Side-chain edits in a minibinder against peptide deformylase

The target is peptide deformylase: MILPIVAYGADILRSKGKEITPDYPNLAKLIEDMWETMYASNGVGLAAPQINKDIRLFVMDSAQIFENQEEDEKGKYPDEPGTKQVFINAKIKSLEGDEWAYNEGCLSIPKIREDVMRSETVTLTYVDENFVPQEKTFNGITARIILHEYDHIEGKLFIDYLKPFKRKLLGGKLEDIKKGKVRADYKMIFPK

The starting binder is: SRIYDAARAEMARALRKKLPDMPEAEVEAEARRFAREVEDNGGEGGLPMMLVFLQAVIRRYRAR

Modelled complex:
Amino acid sequence: MILPIVAYGADILRSKGKEITPDYPNLAKLIEDMWETMYASNGVGLAAPQINKDIRLFVMDSAQIFENQEEDEKGKYPDEPGTKQVFINAKIKSLEGDEWAYNEGCLSIPKIREDVMRSETVTLTYVDENFVPQEKTFNGITARIILHEYDHIEGKLFIDYLKPFKRKLLGGKLEDIKKGKVRADYKMIFPK
Amino acid sequence: SRIYDAARAEMARALRKKLPDMPEAEVEAEARRFAREVEDNGGEGGLPMMLVFLQAVIRRYRAR
Repeated sequence: MILPIVAYGADILRSKGKEITPDYPNLAKLIEDMWETMYASNGVGLAAPQINKDIRLFVMDSAQIFENQEEDEKGKYPDEPGTKQVFINAKIKSLEGDEWAYNEGCLSIPKIREDVMRSETVTLTYVDENFVPQEKTFNGITARIILHEYDHIEGKLFIDYLKPFKRKLLGGKLEDIKKGKVRADYKMIFPK
Repeated sequence: SRIYDAARAEMARALRKKLPDMPEAEVEAEARRFAREVEDNGGEGGLPMMLVFLQAVIRRYRAR
């Protein structure tokens, strides 16, 4: 099932997600719906708060970015050919390397993209969809997607990293999104 | 606009290369849709935005 995306301004996007256990009801179906929703909206990641679930769950697929690179574009990124994974109860263990700028967008904040500085490398502890413990280090675009999605389960948005003047310039657009005055190719839920 | 026209041309070229059997009318429709998205974002997004859109079109076309 393709689920509606929760828009900027909704309270759930500012909540810390709750940890879950293997007996969380209908978890396999929720994960399936999150994958379907992510792909239908042309996303590279999706966090549970964005589909109105206040839990520490996100999915990502950086492999789709690299799948159709032209030959002269190959080797540009250290994380080629990417990965597709489910992250449950994720916690950042460490951030390493220099910060670098990447132009980020968010399904919950349509029509806004901005350069955001984040670390090159992240090490996470988490469990996969079978609740098998994982500890993995990621870099490149994969790390960027993971850090973006991790913020969602911490109640953070990429616009939080912008300087105050830039954030103020976006105020009108952000208010329009909150009021549902935005065109998106996917179904959204707007706050009140 | 120059942003719209450049984005449309770049996506059309990529689609023709990756999906040579795709009808030209469909190529142009998808390229215009991409160009509108780029223009709506003020020209932001760059190569990753194009590659994500391109992969989505390829996925849908190959599923037919």

All structures and binding outcomes here are computed predictions, and none has been measured in an experiment.

The first design carries E37R, which may render the binder less potent at binding the target than the starting sequence, our initial incumbent. E37, on binder helix 2, sits near the target's D185, so swapping its negative charge for a positive one looks sensible. Yet the model cannot place the variant with confidence. The old contacts don't explain why, and E37 stays.

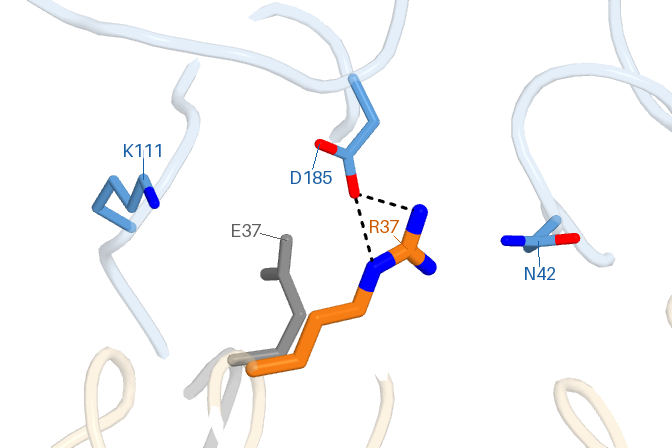
E37R near target residues N42, K111 and D185, with the old side chain in gray, the new one in orange and the target's residues in blue. Dashes in these pictures mark polar contacts in a single prediction; a bond that most other predictions lack is treated as absent in the text.

According to the prediction, the V52P variant binds the target worse than the incumbent. V52 lies within binder helix 3 and rests against the target's hydrophobic V44 and I65. Proline has no backbone NH to donate and tends to kink a helix, which could explain why the variant has no reliable docking position. Valine is kept.

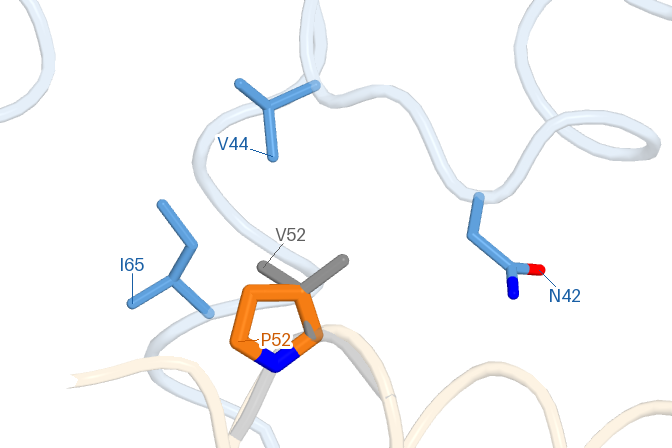
V52P laid onto the incumbent's pose, beside target residues N42, V44 and I65.

Adding L47I, M49F and L51N together should make binding tighter. All three are on helix 3. I47 lies against the target's E73 as leucine did, while F49 only grazes the target's R113, where methionine made fuller contact. N51 keeps the contact with the target's I65 and adds a hydrogen bond to its backbone. That bond is a plausible benefit, but the edits arrive together and none can take the credit. This design becomes the incumbent.

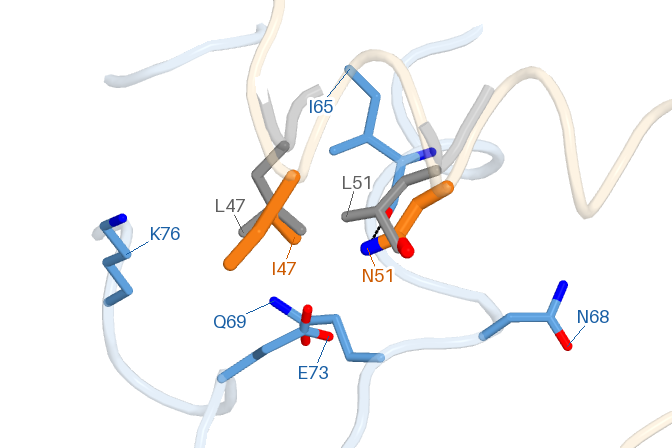
L51N and L47I, with target residues including I65, N68 and E73.

F49D likely makes the design a much looser binder than the incumbent. Although F49 only brushes the target's R113, and aspartate could in principle pair with arginine, no dependable complex emerges. The position may need nonpolar bulk, perhaps partly to support the binder's own fold. F49 stays.

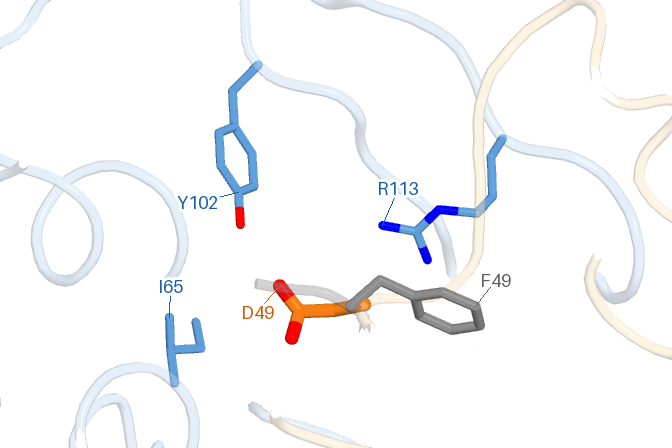
F49D with target residues I65, Y102 and R113.

The next mutant combines E37R, A56L and R60A; predicted target binding is diminished. In the incumbent, E37 forms a salt bridge with the target's K111 despite being near the target's D185. A56 lightly touches the target's N42, to which R60 donates a hydrogen bond. The variant's placement is too uncertain to trace new contacts. E37R was already unfavorable alone, so this says little about the other two edits, and none is kept.

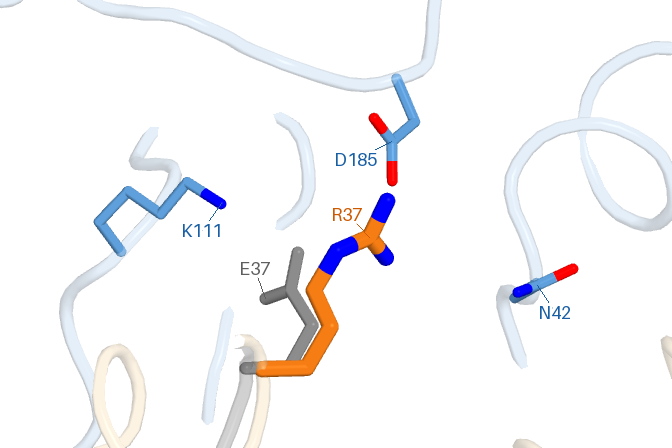
E37R, with the variant laid onto the incumbent's pose, near target residues N42, K111 and D185.

Following R59F, predicted affinity for the target decreases sharply from the incumbent's. R59, on helix 3, lies against the target's Y39 and hydrogen bonds to its Q64. Phenylalanine could offer a surface to the tyrosine but cannot supply that bond, and the model settles on no clear binding arrangement. Arginine's reach and polar tip probably both matter, and it is retained.

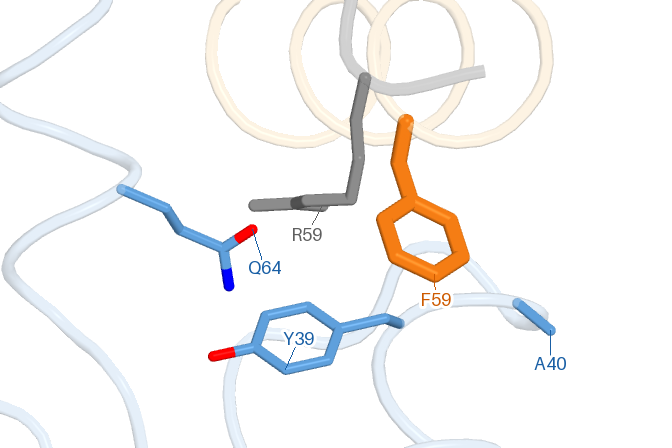
R59F with target residues Y39, A40 and Q64.

K17S, V52H and R59Y together may render the binder far less potent than the incumbent. They replace a helix 1 lysine that pairs with the target's E70, the valine on the target's V44 and I65, and the arginine at the target's Y39 and Q64. With no trustworthy pose, blame cannot be divided, although the earlier single edits suggest that binder positions 52 and 59 are sensitive. The incumbent stands.

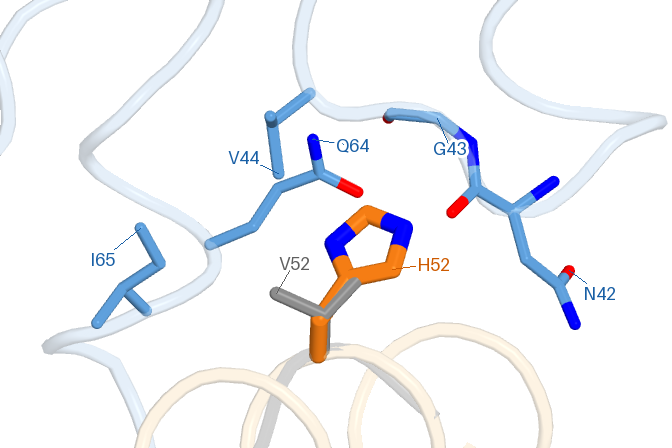
V52H, with the variant laid onto the incumbent's pose, among target residues including V44, Q64 and I65.

According to the prediction, the variant with K18L, A56H and R60Y binds far worse than the incumbent. Before the edits, K18 rests on the target's N68, while A56 and R60 both meet the target's N42. Two rings might crowd that asparagine, but the variant cannot be reliably positioned, and losing the lysine could also contribute. All three edits are dropped.

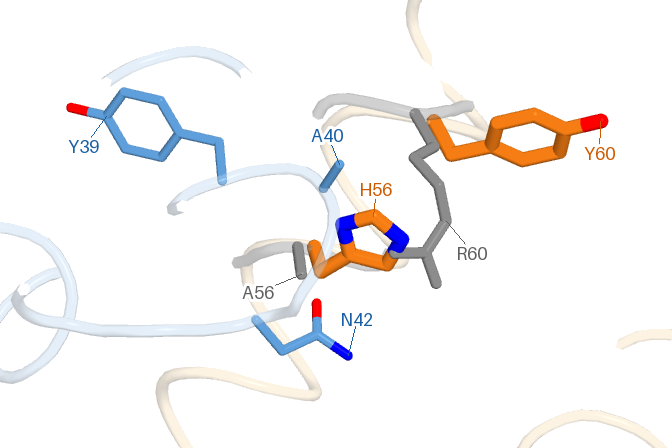
A56H and R60Y with target residues Y39, A40 and N42.

Adding I47L, which restores the starting residue, should make binding tighter. Both isomers lie against the target's E73, and the contact changes appear elsewhere: binder F49 now sits fully against the target's R113, and binder R59 gains a hydrogen bond to the backbone of the target's Y39. Leucine generally suits helices better than beta-branched isoleucine and may let helix 3 seat more comfortably. This is the new incumbent, still carrying F49 and N51.

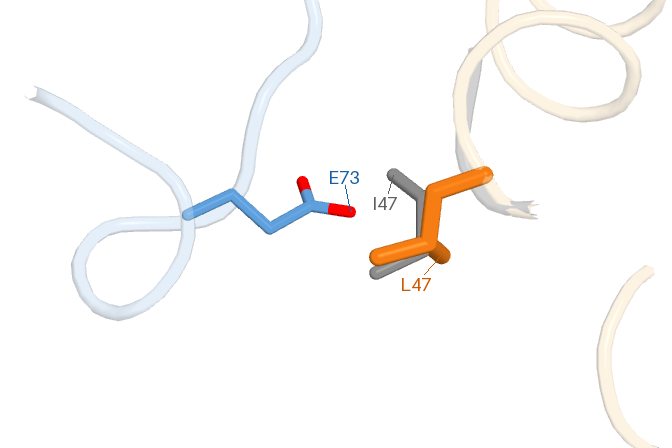
I47L beside target residue E73.

D40W likely makes the design a far looser binder than the incumbent. D40, on helix 2, lies against the target's K111 and forms a salt bridge with it. Tryptophan still touches that lysine and hydrogen bonds to its backbone, but the charge pair is gone, and binder E44 loses contact with the target's R113. A larger surface seems a poor substitute for complementary charge here, so D40 remains.

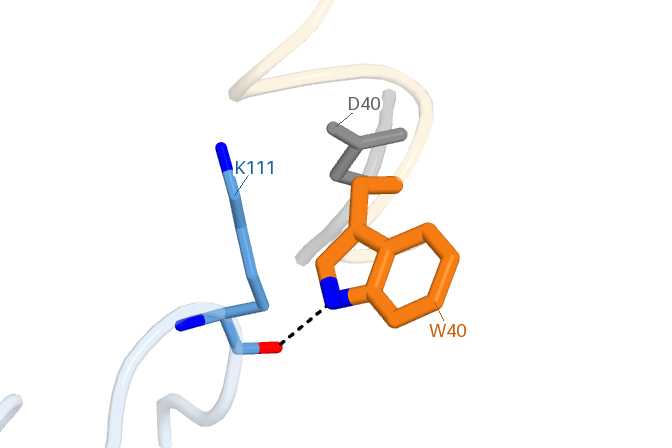
D40W beside target residue K111.

The next mutant is P48N; predicted target binding is greatly diminished. P48 sits near the start of helix 3, against the target's Y102. Proline is well tolerated in a helix's first turn, and its ring fits nicely on aromatic faces. Asparagine offers neither that rigidity nor that nonpolar surface, which may be why no convincing complex is found. Proline stays.

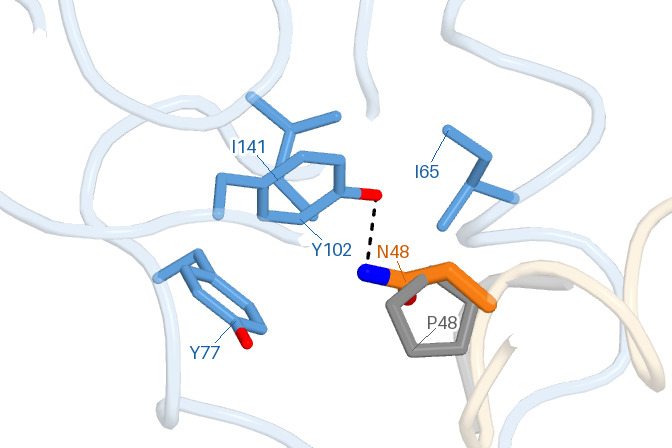
P48N with target residues I65, Y77, Y102 and I141.

Following E44K, predicted affinity is maintained at about the incumbent's level. E44, in the loop before helix 3, hydrogen bonds to the target's N103 and touches its R113, but sits near its negative D115. Lysine instead pairs with the target's E114 while approaching its positive K166, and the backbone of binder G45 loses its bond to the target's N103. One mixture of attraction and repulsion apparently replaces another, and the incumbent keeps E44.

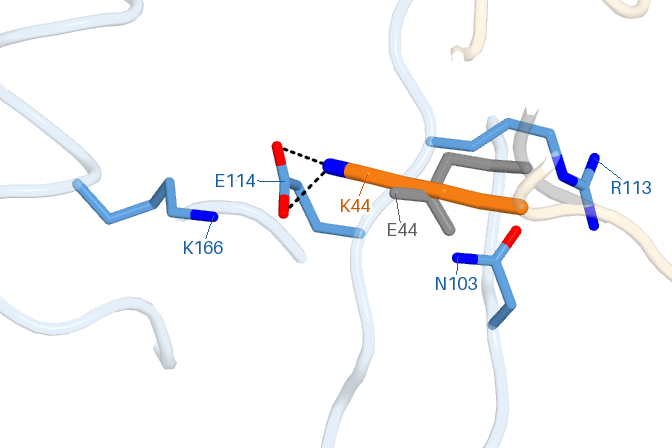
E44K with target residues N103, R113, E114 and K166.

A14R may render the binder more potent at binding the target than the incumbent. A14, on helix 1, makes no consistent contact with the target. Arginine reaches across, lies along the target's E70 and forms salt bridges with both that glutamate and the target's E73. Binder E10 now also sits near the target's E70, but the new attraction seems to outweigh that repulsion. R14 is carried forward.

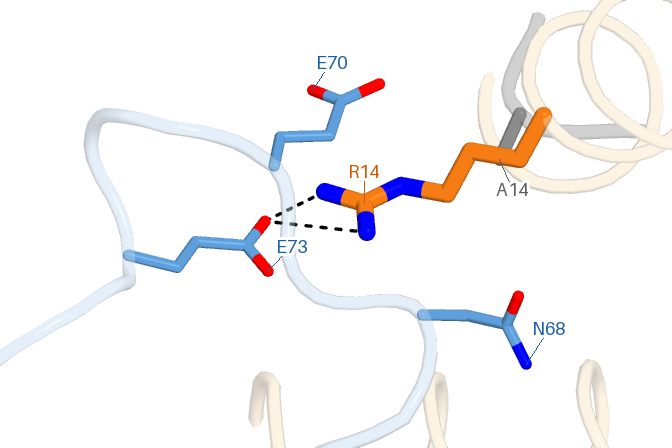
A14R with target residues N68, E70 and E73.

According to the prediction, the variant with R14K, F49Q and N51Y binds much worse than the incumbent. K14 keeps the salt bridges but no longer lies along the target's E70, and Q49 gives up the contact with the target's R113. Y51 touches the target's I65, Q69 and E73 and still hydrogen bonds to that glutamate, but lacks asparagine's bond to the I65 backbone. Elsewhere, binder I58 gains contact with the target's N68, while binder D40 fits less closely against the target's K111 and binder E44 lets go of the target's N103 and R113. The loss at position 49 echoes F49D, though no single cause is isolated. The incumbent is unchanged.

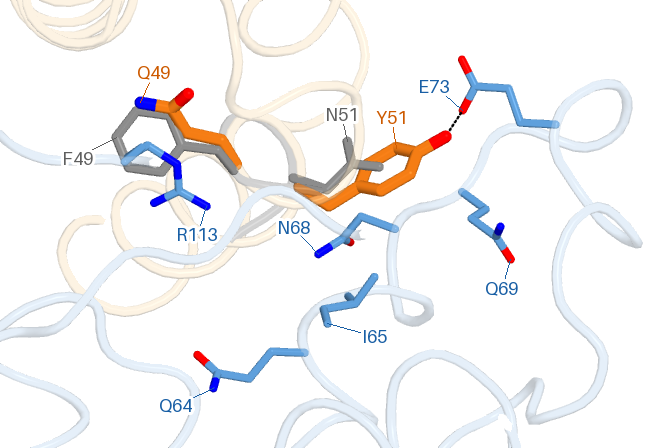
N51Y and F49Q, with target residues including I65, Q69, E73 and R113.

Adding N41V should make binding tighter. In the incumbent, N41 on helix 2 touches only the target's R113, whereas valine nestles against the target's K111, I112 and R113. A compact nonpolar side chain probably suits this stretch because lysine and arginine have long hydrocarbon stems beneath their charges. V41 is kept.

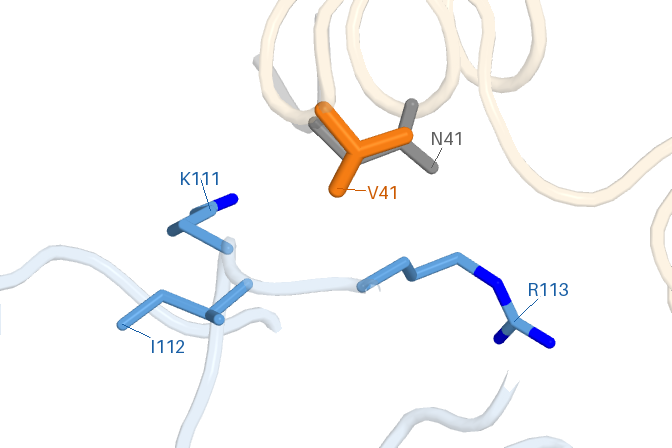
N41V with target residues K111, I112 and R113.

The best design overall carries A14R, N41V, M49F and L51N, and is predicted to bind far better than the start, with a confidently modelled interface: SRIYDAARAEMARRLRKKLPDMPEAEVEAEARRFAREVEDVGGEGGLPFMNVFLQAVIRRYRAR

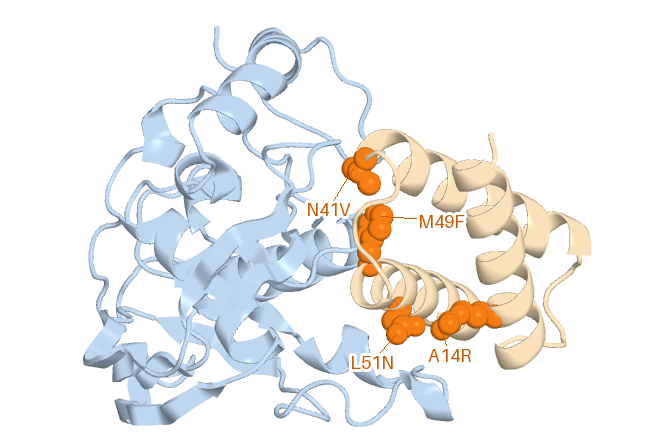
The whole final complex, with the target in pale blue, the binder in pale orange and the side chains that differ from the start as orange spheres.

For this target, the predictions favor an interface centered on binder helix 3. That means leucine rather than isoleucine at 47, proline at 48 against the target's Y102 and I65, and a compact hydrophobic residue at 52 on the target's V44 and I65. Arginine at 59 spans the target's Y39 and Q64. Phenylalanine at 49, by the target's R113, and asparagine at 51, by its I65 and E73, are favored as a pair, with their separate contributions unresolved.

Around that core, the predictions favor arginine at binder position 14 facing the target's acidic E70 and E73, aspartate at 40 for the target's K111, and a small nonpolar residue at 41. Binder position 44 accepts either glutamate or lysine. They disfavor proline at 52, aspartate at 49, asparagine at 48 and aromatic replacements at 40 or 59. They also disfavor arginine at 37, a reminder that reversing a charge to remove an apparent repulsion need not improve predicted binding.